The starting design is a 63-residue minibinder that lays two helices against a largely hydrophobic, helical surface of its target, a DUF2069 domain-containing protein from Vibrionaceae. Every structure and binding outcome here is a computed prediction, and none comes from an experiment.

The target sequence is: MPNSHAIDMAPTTKLWLRTAQIGHFALLAWVLLWHSVISPAAEINPWFLTIAWSVPLLFPIKGLLAQKPYTFAWANFILLLYFLHSLTLVYVDEGERALAIIELLITSITFISNTLYSRLRGRELGLKLKKLSEYKHEEEQRFGS

The binder starts as: NHYSKFFKKLKKFLLSLYIFPYDLVEEQKEIEIAEADDGDEEEVEVDIKPAEFFAKIQKFLLQ

The two are predicted to dock like this:
């Protein structure tokens, strides 16, 4: 098997995987669009803000595409930054409230999906490793004596 | 100052959310290590380092 993460994945787990992947890339696309095109910063270099909000989201991409539940778990630390940003802008209302609400929605859906996928897939892989360990132990007992 | 009160409440809310990825990362660490037993130990370290980095940064920001 070229990818052990694909074995025995339940349909529900796959749903949250796809939702989490879509949410993460949607957030990346949204912050790129927001700070470069829709509402570029006026008082500082707009590309600086675009890069600053985009770069943290790039760190987990390899793991997200590899479907590693560990990556989805720690990606949520990154999403806390986007909760802080979006909720502050919703409250402060400096003319970007609608943009911040969209960011908040995408971030919320992704955070929940990351948590669910990581938990469900981690349990599936834990059970698989246990069964392999038990099978290996039985073979050693039969042939090692 | 109503902005100061808001920011204090927001940090408390986000700190309560911080618990979820923290617990999940700890649960998943053993699975990540076990999957690497047949593979490259360097690959495991590459995934664990970002997890520790972002966990620390978020804890600092939410204090």
């Amino acid at each position: 098997m070229p990818n052990s993460h694909a074995i025995d994945m339940a349909p529900t787990t796959k749903l949250w995987l796809r939702t989490a992947q879509i949410g993460h890339f949607a957030l990346l696309a949204w912050v790129l669009l927001w700070h470069s095109v829709i509402s570029p910063a006026a008082e500082i270099n707009p590309w600086f803000l675009t890069i600053a909000w985009s770069v943290p989201l790039l760190f987990p991409i390899k793991g997200l595409l590899a479907q590693k539940p560990y990556t989805f778990a720690w990606a949520n630390f990154i999403l806390l930054l986007y909760f802080l940003h979006s909720l502050t802008l919703v409250y402060v209302d400096e003319g970007e409230r609608a943009l911040a609400i969209i960011e908040l929605l995408i971030t919320s859906i992704t955070f929940i999906s990351n948590t669910l996928y990581s938990r469900l897939r981690g349990r599936e892989l834990g059970l698989k490793l246990k069964k392999l360990s038990e099978y290996k132990h039985e073979e050693e007992q039969r042939f090692g004596s | 100052n109503h902005y100061s009160k808001f920011f204090k409440k927001l940090k408390k809310f986000l700190l309560s959310l911080y618990i979820f990825p923290y617990d999940l990362v700890e649960e998943q660490k053993e699975i990540e290590i076990a999957e690497a037993d047949d593979g490259d130990e360097e690959e495991v370290e590459v995934d664990i380092k970002p997890a520790e980095f972002f966990a620390k940064i978020q804890k600092f920001l939410l204090q």

Binder helix 1 runs from target Y91, across L80 and F111, to L125. Helix 2 covers target Y70, W74 and F77, aromatic residues that helix 1 also touches. Nearby, binder E32 and D47 form salt bridges with target K68. Each trial alters the best binder so far, which we call the incumbent.

The first trial, A51S, gives a large predicted loss. In helix 2, A51 rests against target Y70 and W74, and with serine the binder has no reliable placement. The likely cost is burying a hydroxyl where a methyl fits.

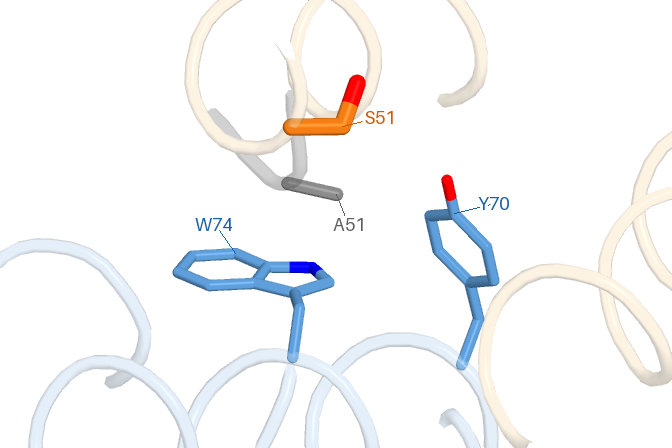
A51S, overlaid on the earlier pose, with the old side chain gray, the new one orange, and target Y70 and W74 blue. Throughout, dashed lines are the polar contacts of just the one model drawn; the discussion ignores those that don't recur across predictions.

With V25A, predicted binding is sharply reduced. This helix 1 valine contacts target Y70, A73 and W74. Alanine presumably leaves that space underfilled, and no dependable bound arrangement emerges.

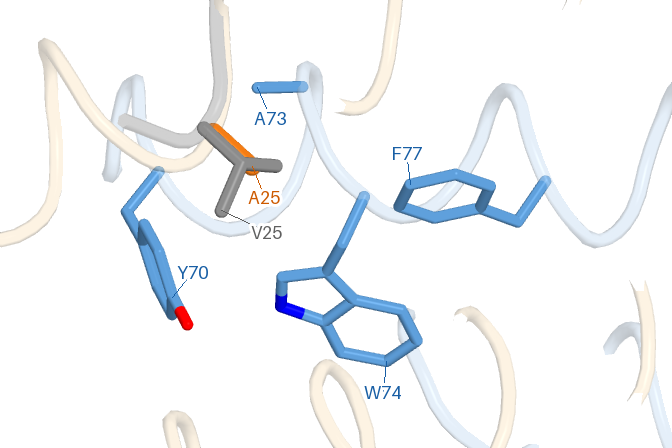
V25A beside target Y70, A73, W74 and F77.

F6Y+Y18N is expected to hurt badly. Binder Y6 trades phenylalanine's contact with target T88 for a hydrogen bond to the L87 backbone. Further along helix 1, N18 keeps target L80 but loses F77. The missing aromatic packing may be responsible, though this pair alone cannot tell us.

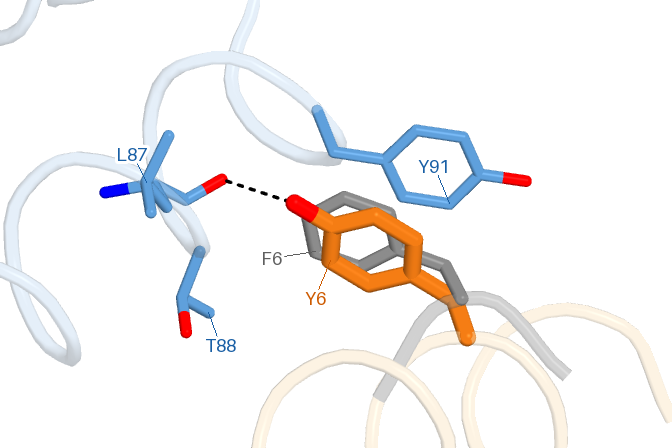
F6Y with target L87, T88 and Y91.

Next, E35L+A51Y is predicted to impair binding severely. Binder E35 only grazes the target, whereas A51 lies right against target Y70 and W74. The variant cannot be placed with confidence, plausibly because tyrosine is too bulky there, but neither change is isolated.

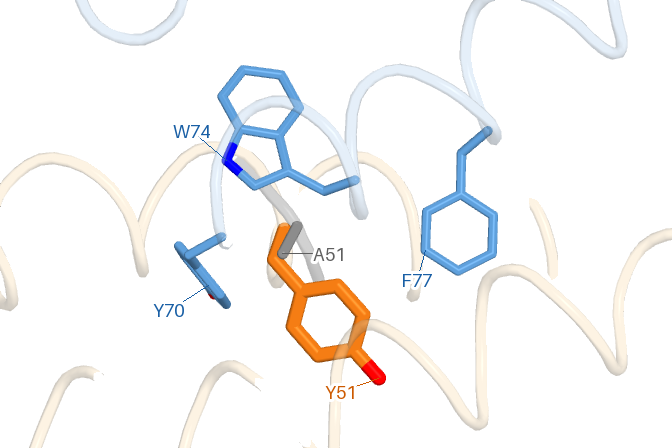
A51Y next to target Y70, W74 and F77.

P50V+A55Y, both in helix 2, reduces predicted binding. Valine keeps proline's contact with target W74 and adds F59, while tyrosine, like alanine, touches target F77. Binder Q58 loses its hydrogen bond to the F77 backbone, so the added bulk may shift the helix.

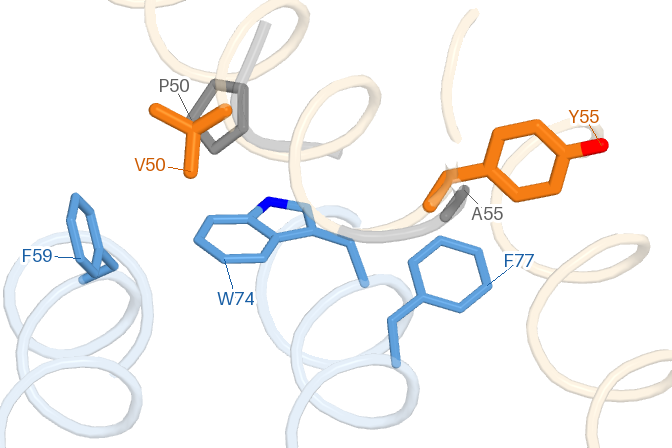
P50V+A55Y against target F59, W74 and F77.

P50N brings a large predicted gain. Asparagine still lies against target W74, and the new interactions appear nearby: binder E43 forms a salt bridge with target K62, and binder D47 hydrogen-bonds to target T71 and W74. Replacing a rigid proline with a small polar residue may let helix 2 settle better. This variant becomes the incumbent.

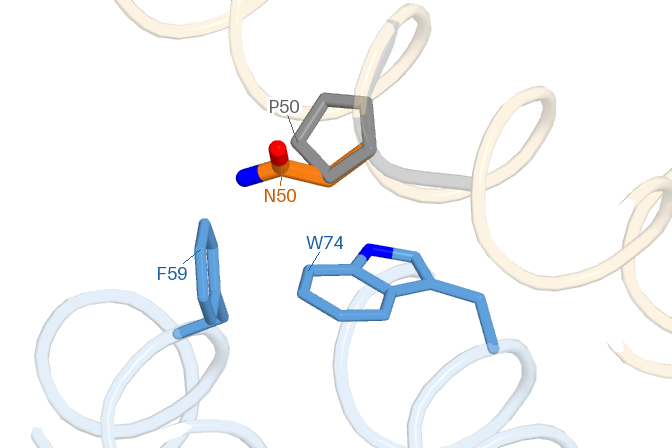
P50N near target F59 and W74.

On this new background, V25A is predicted to impair binding. Alanine only brushes target Y70 and A73 and no longer reaches W74. The penalty is milder than before, but again suggests that valine's branched side chain fills useful space.

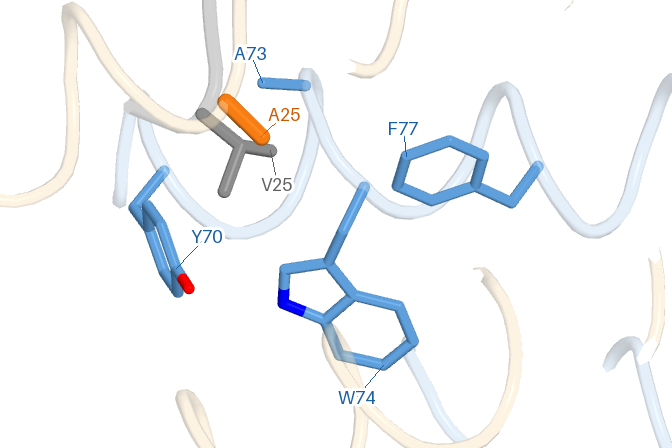
V25A facing target Y70, A73, W74 and F77.

Q28I leaves predicted binding essentially unchanged. In helix 1, glutamine hydrogen-bonds to the backbone and side chain of target S118, while isoleucine leans on target P69 and Y70. Nonpolar contact seems to compensate for the lost bonds, and the incumbent keeps Q28.

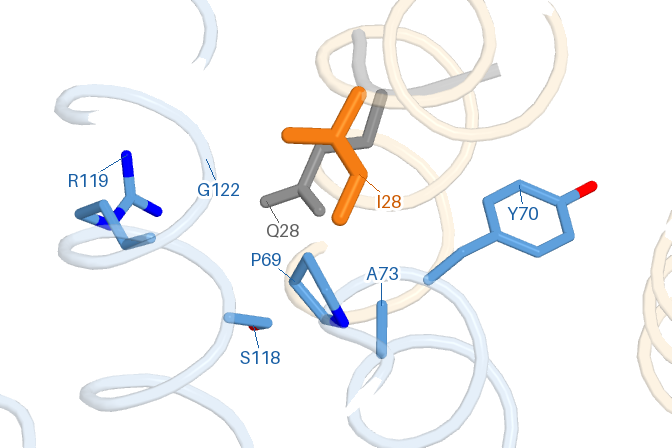
Q28I among target residues including P69, Y70 and S118.

For Y18H+F20W, the predicted loss is large. Position 18 leaves target F77 and L80 and makes a backbone hydrogen bond to R119. Position 20, previously without a steady partner, takes over target L80. Contacts shift along helix 1, suggesting that it is reseated less favorably.

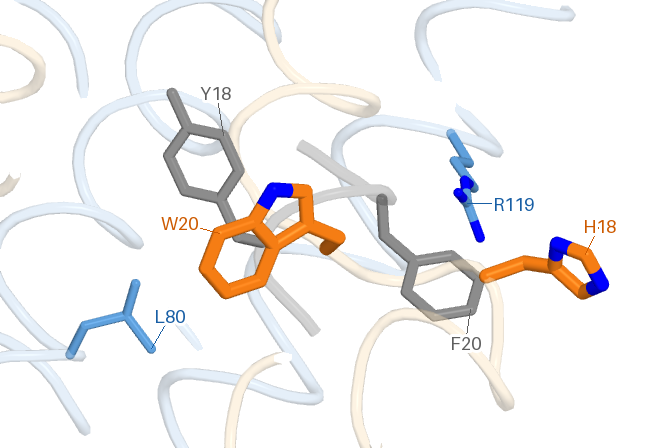
Y18H+F20W with target L80 and R119, the old binder overlaid on the new pose.

F6Y alone is neutral for predicted binding and is not kept. The ring stays on target Y91, gives up T88, and again hydrogen-bonds to the L87 backbone. That points to Y18N as the trouble in the earlier pair, although the background now differs.

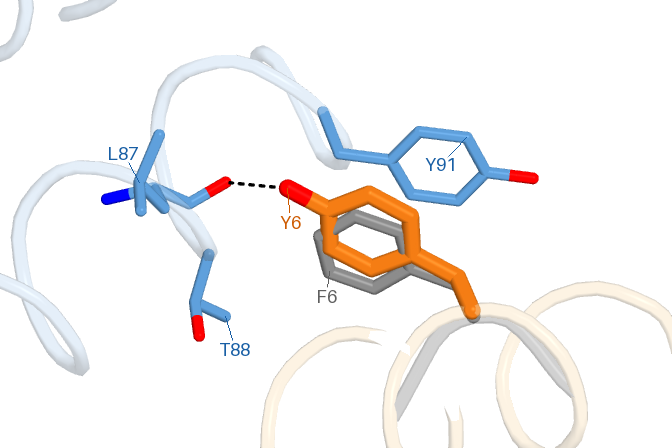
F6Y alongside target L87, T88 and Y91.

With Y3R, predicted binding is about the same. At the start of helix 1, tyrosine rests on target Y91 and V92, which arginine hardly reaches. This peripheral packing appears to matter little, and the incumbent stands.

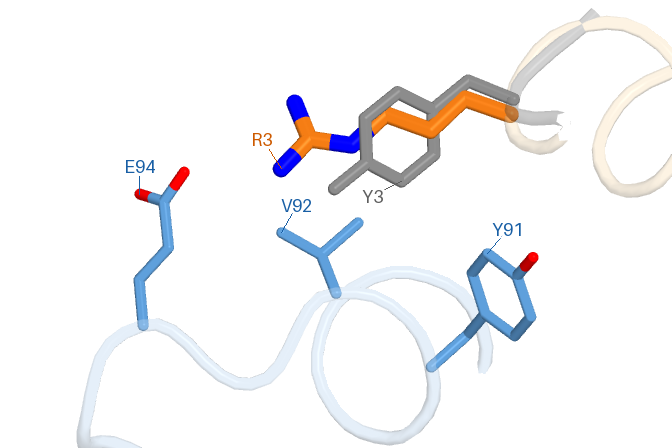
Y3R near target Y91, V92 and E94.

D47H is expected to hurt. The helix 2 aspartate pairs with target K68 and hydrogen-bonds to T71 and W74, whereas histidine retains only the contact with Y70. A compact, negatively charged group seems better suited to this spot beside a lysine.

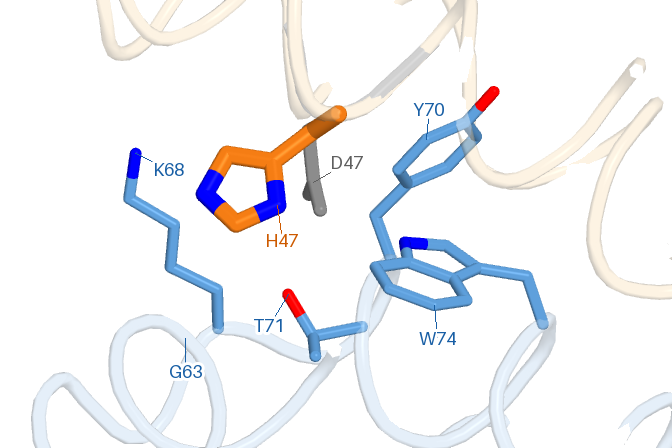
D47H with target K68, Y70, T71 and W74.

L17M+V25L greatly reduces predicted binding, although both helix 1 positions stay hydrophobic. Methionine keeps target F83 and F111 but loses L80, and leucine at 25 exchanges target A73 for F77. Shape apparently matters as well as hydrophobicity, though we cannot divide the blame.

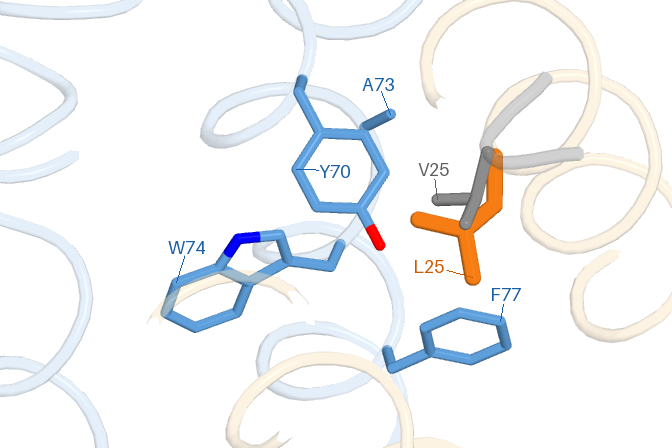
V25L against target Y70, A73, W74 and F77.

A large predicted loss follows L17E. Leucine sits among target L80, F83 and F111, while glutamate finds no lasting contact. This nonpolar patch offers a carboxylate nothing to replace the water it would shed, which probably explains the result.

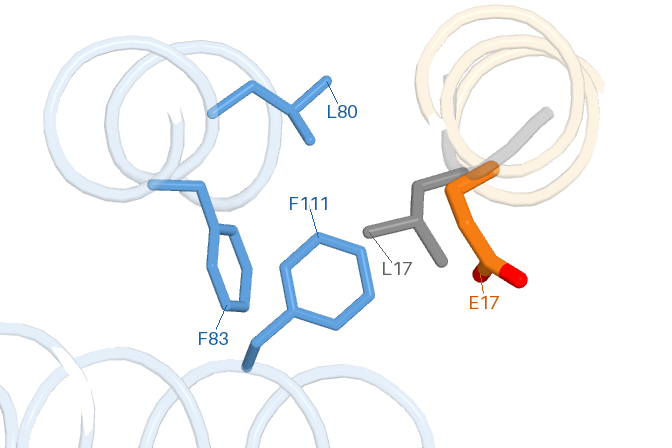
L17E beside target L80, F83 and F111.

L14A+A51E is predicted to impair binding strongly. Shortening L14 in helix 1 keeps target L84 but gives up F83. Binder E51 gains a hydrogen bond to target Y70, yet puts a charge against the rings of Y70 and W74. Either change could be costly.

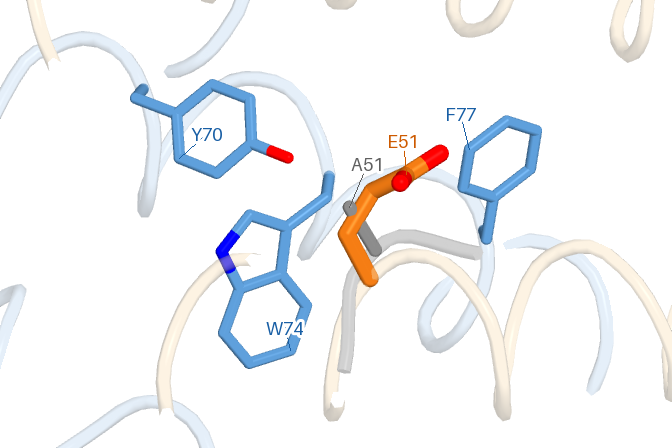
A51E facing target Y70, W74 and F77.

Predicted binding is also much reduced by D47T+A55E, and no trustworthy pose emerges. Threonine removes the charge that pairs with target K68, while glutamate adds one where alanine meets target F77. Both are plausible causes, but we have no new contacts to check.

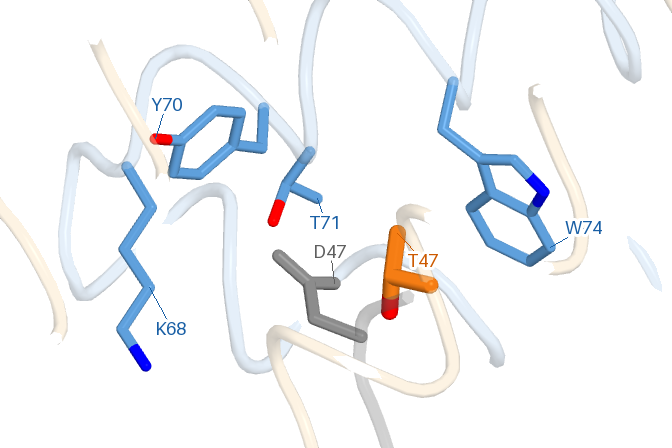
D47T near target K68, Y70, T71 and W74.

P21N+Q58A is predicted to improve binding. Proline in helix 1 touches target N76, F77 and F111. Asparagine lets go of F111 but hydrogen-bonds to N76 and the backbone of target A73. In helix 2, A58 gives up glutamine's hydrogen bond to the target F77 backbone, and binder D47 loses its bonds to target T71 and W74. The new bonds at N21, perhaps with relief of proline strain, may outweigh these losses, but neither change is tested alone. Both pass into the new incumbent.

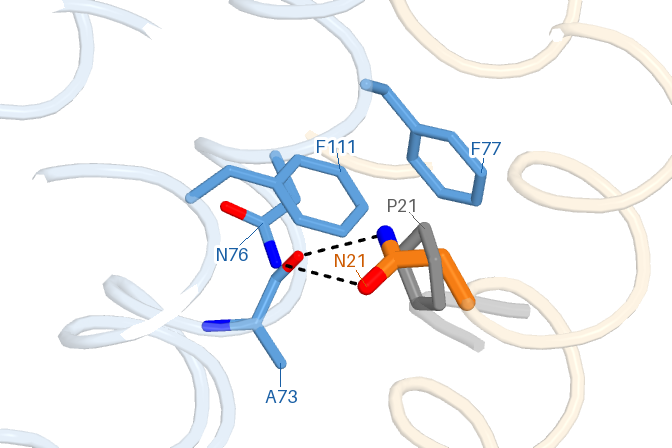
P21N among target A73, N76, F77 and F111.

F7Y makes no real difference to predicted binding and is not carried forward. Phenylalanine, early in helix 1, contacts target T88, while tyrosine only skims it. That contact seems to contribute little.

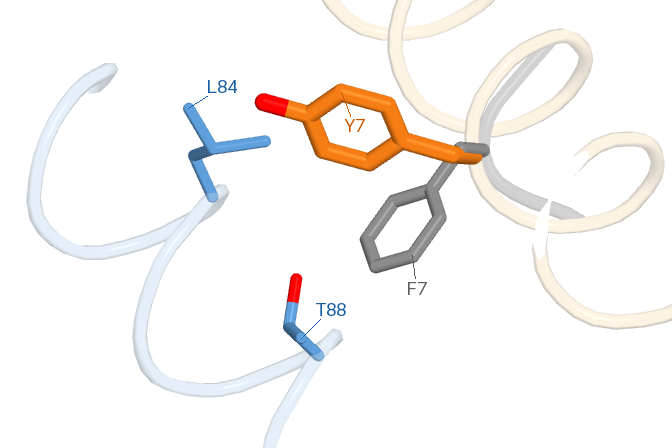
F7Y next to target L84 and T88.

F54R is expected to hurt greatly. From helix 2, phenylalanine nestles among target P56, F59, W74 and I78. Arginine keeps most of these neighbors, swapping P56 for F77, so the contacts alone do not explain the loss. The likely cause is a charge replacing an aromatic ring in nonpolar surroundings.

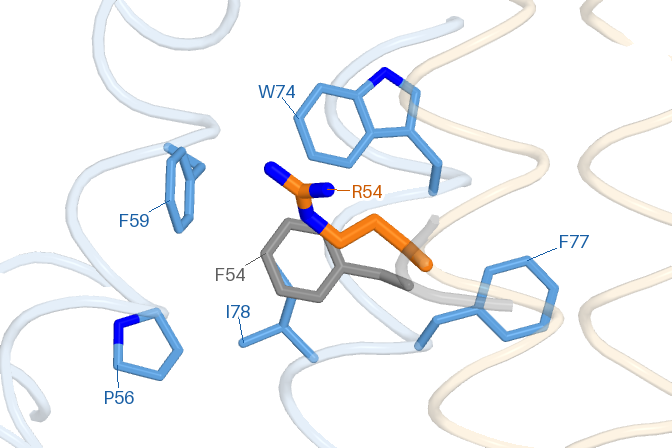
F54R with target P56, F59, W74, F77 and I78.

The best design overall carries P21N+P50N+Q58A. Its predicted binding is greatly improved over the start, and its interface is modelled with confidence.

Its sequence is: NHYSKFFKKLKKFLLSLYIFNYDLVEEQKEIEIAEADDGDEEEVEVDIKNAEFFAKIAKFLLQ

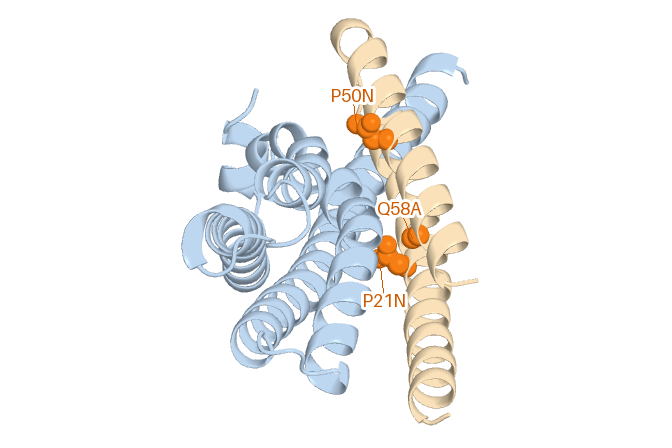
The whole final complex, with the target pale blue, the binder pale orange, and the side chains of P21N+P50N+Q58A as orange spheres.

So what does this target want from a binder? The predictions favor closely fitted nonpolar side chains around target Y70, W74 and F77: valine at binder position 25, a small alanine at 51 and phenylalanine at 54. They also favor leucine at 17, facing target L80 and F111. Keeping binder L14, Y18 and A55 looks sensible too, though that evidence comes only from paired changes.

Polar residues are favored at particular sites: aspartate at binder position 47 beside target K68, and asparagine in place of proline at 50. Asparagine at 21, bonding to target A73 and N76, is favored in combination with Q58A. Binder positions 3, 6, 7 and 28 tolerate the substitutions tried, without a predicted gain. The predictions argue against shrinking V25, putting polarity or bulk at 51, removing the acid at 47, and placing charge in the hydrophobic sites at 17 and 54.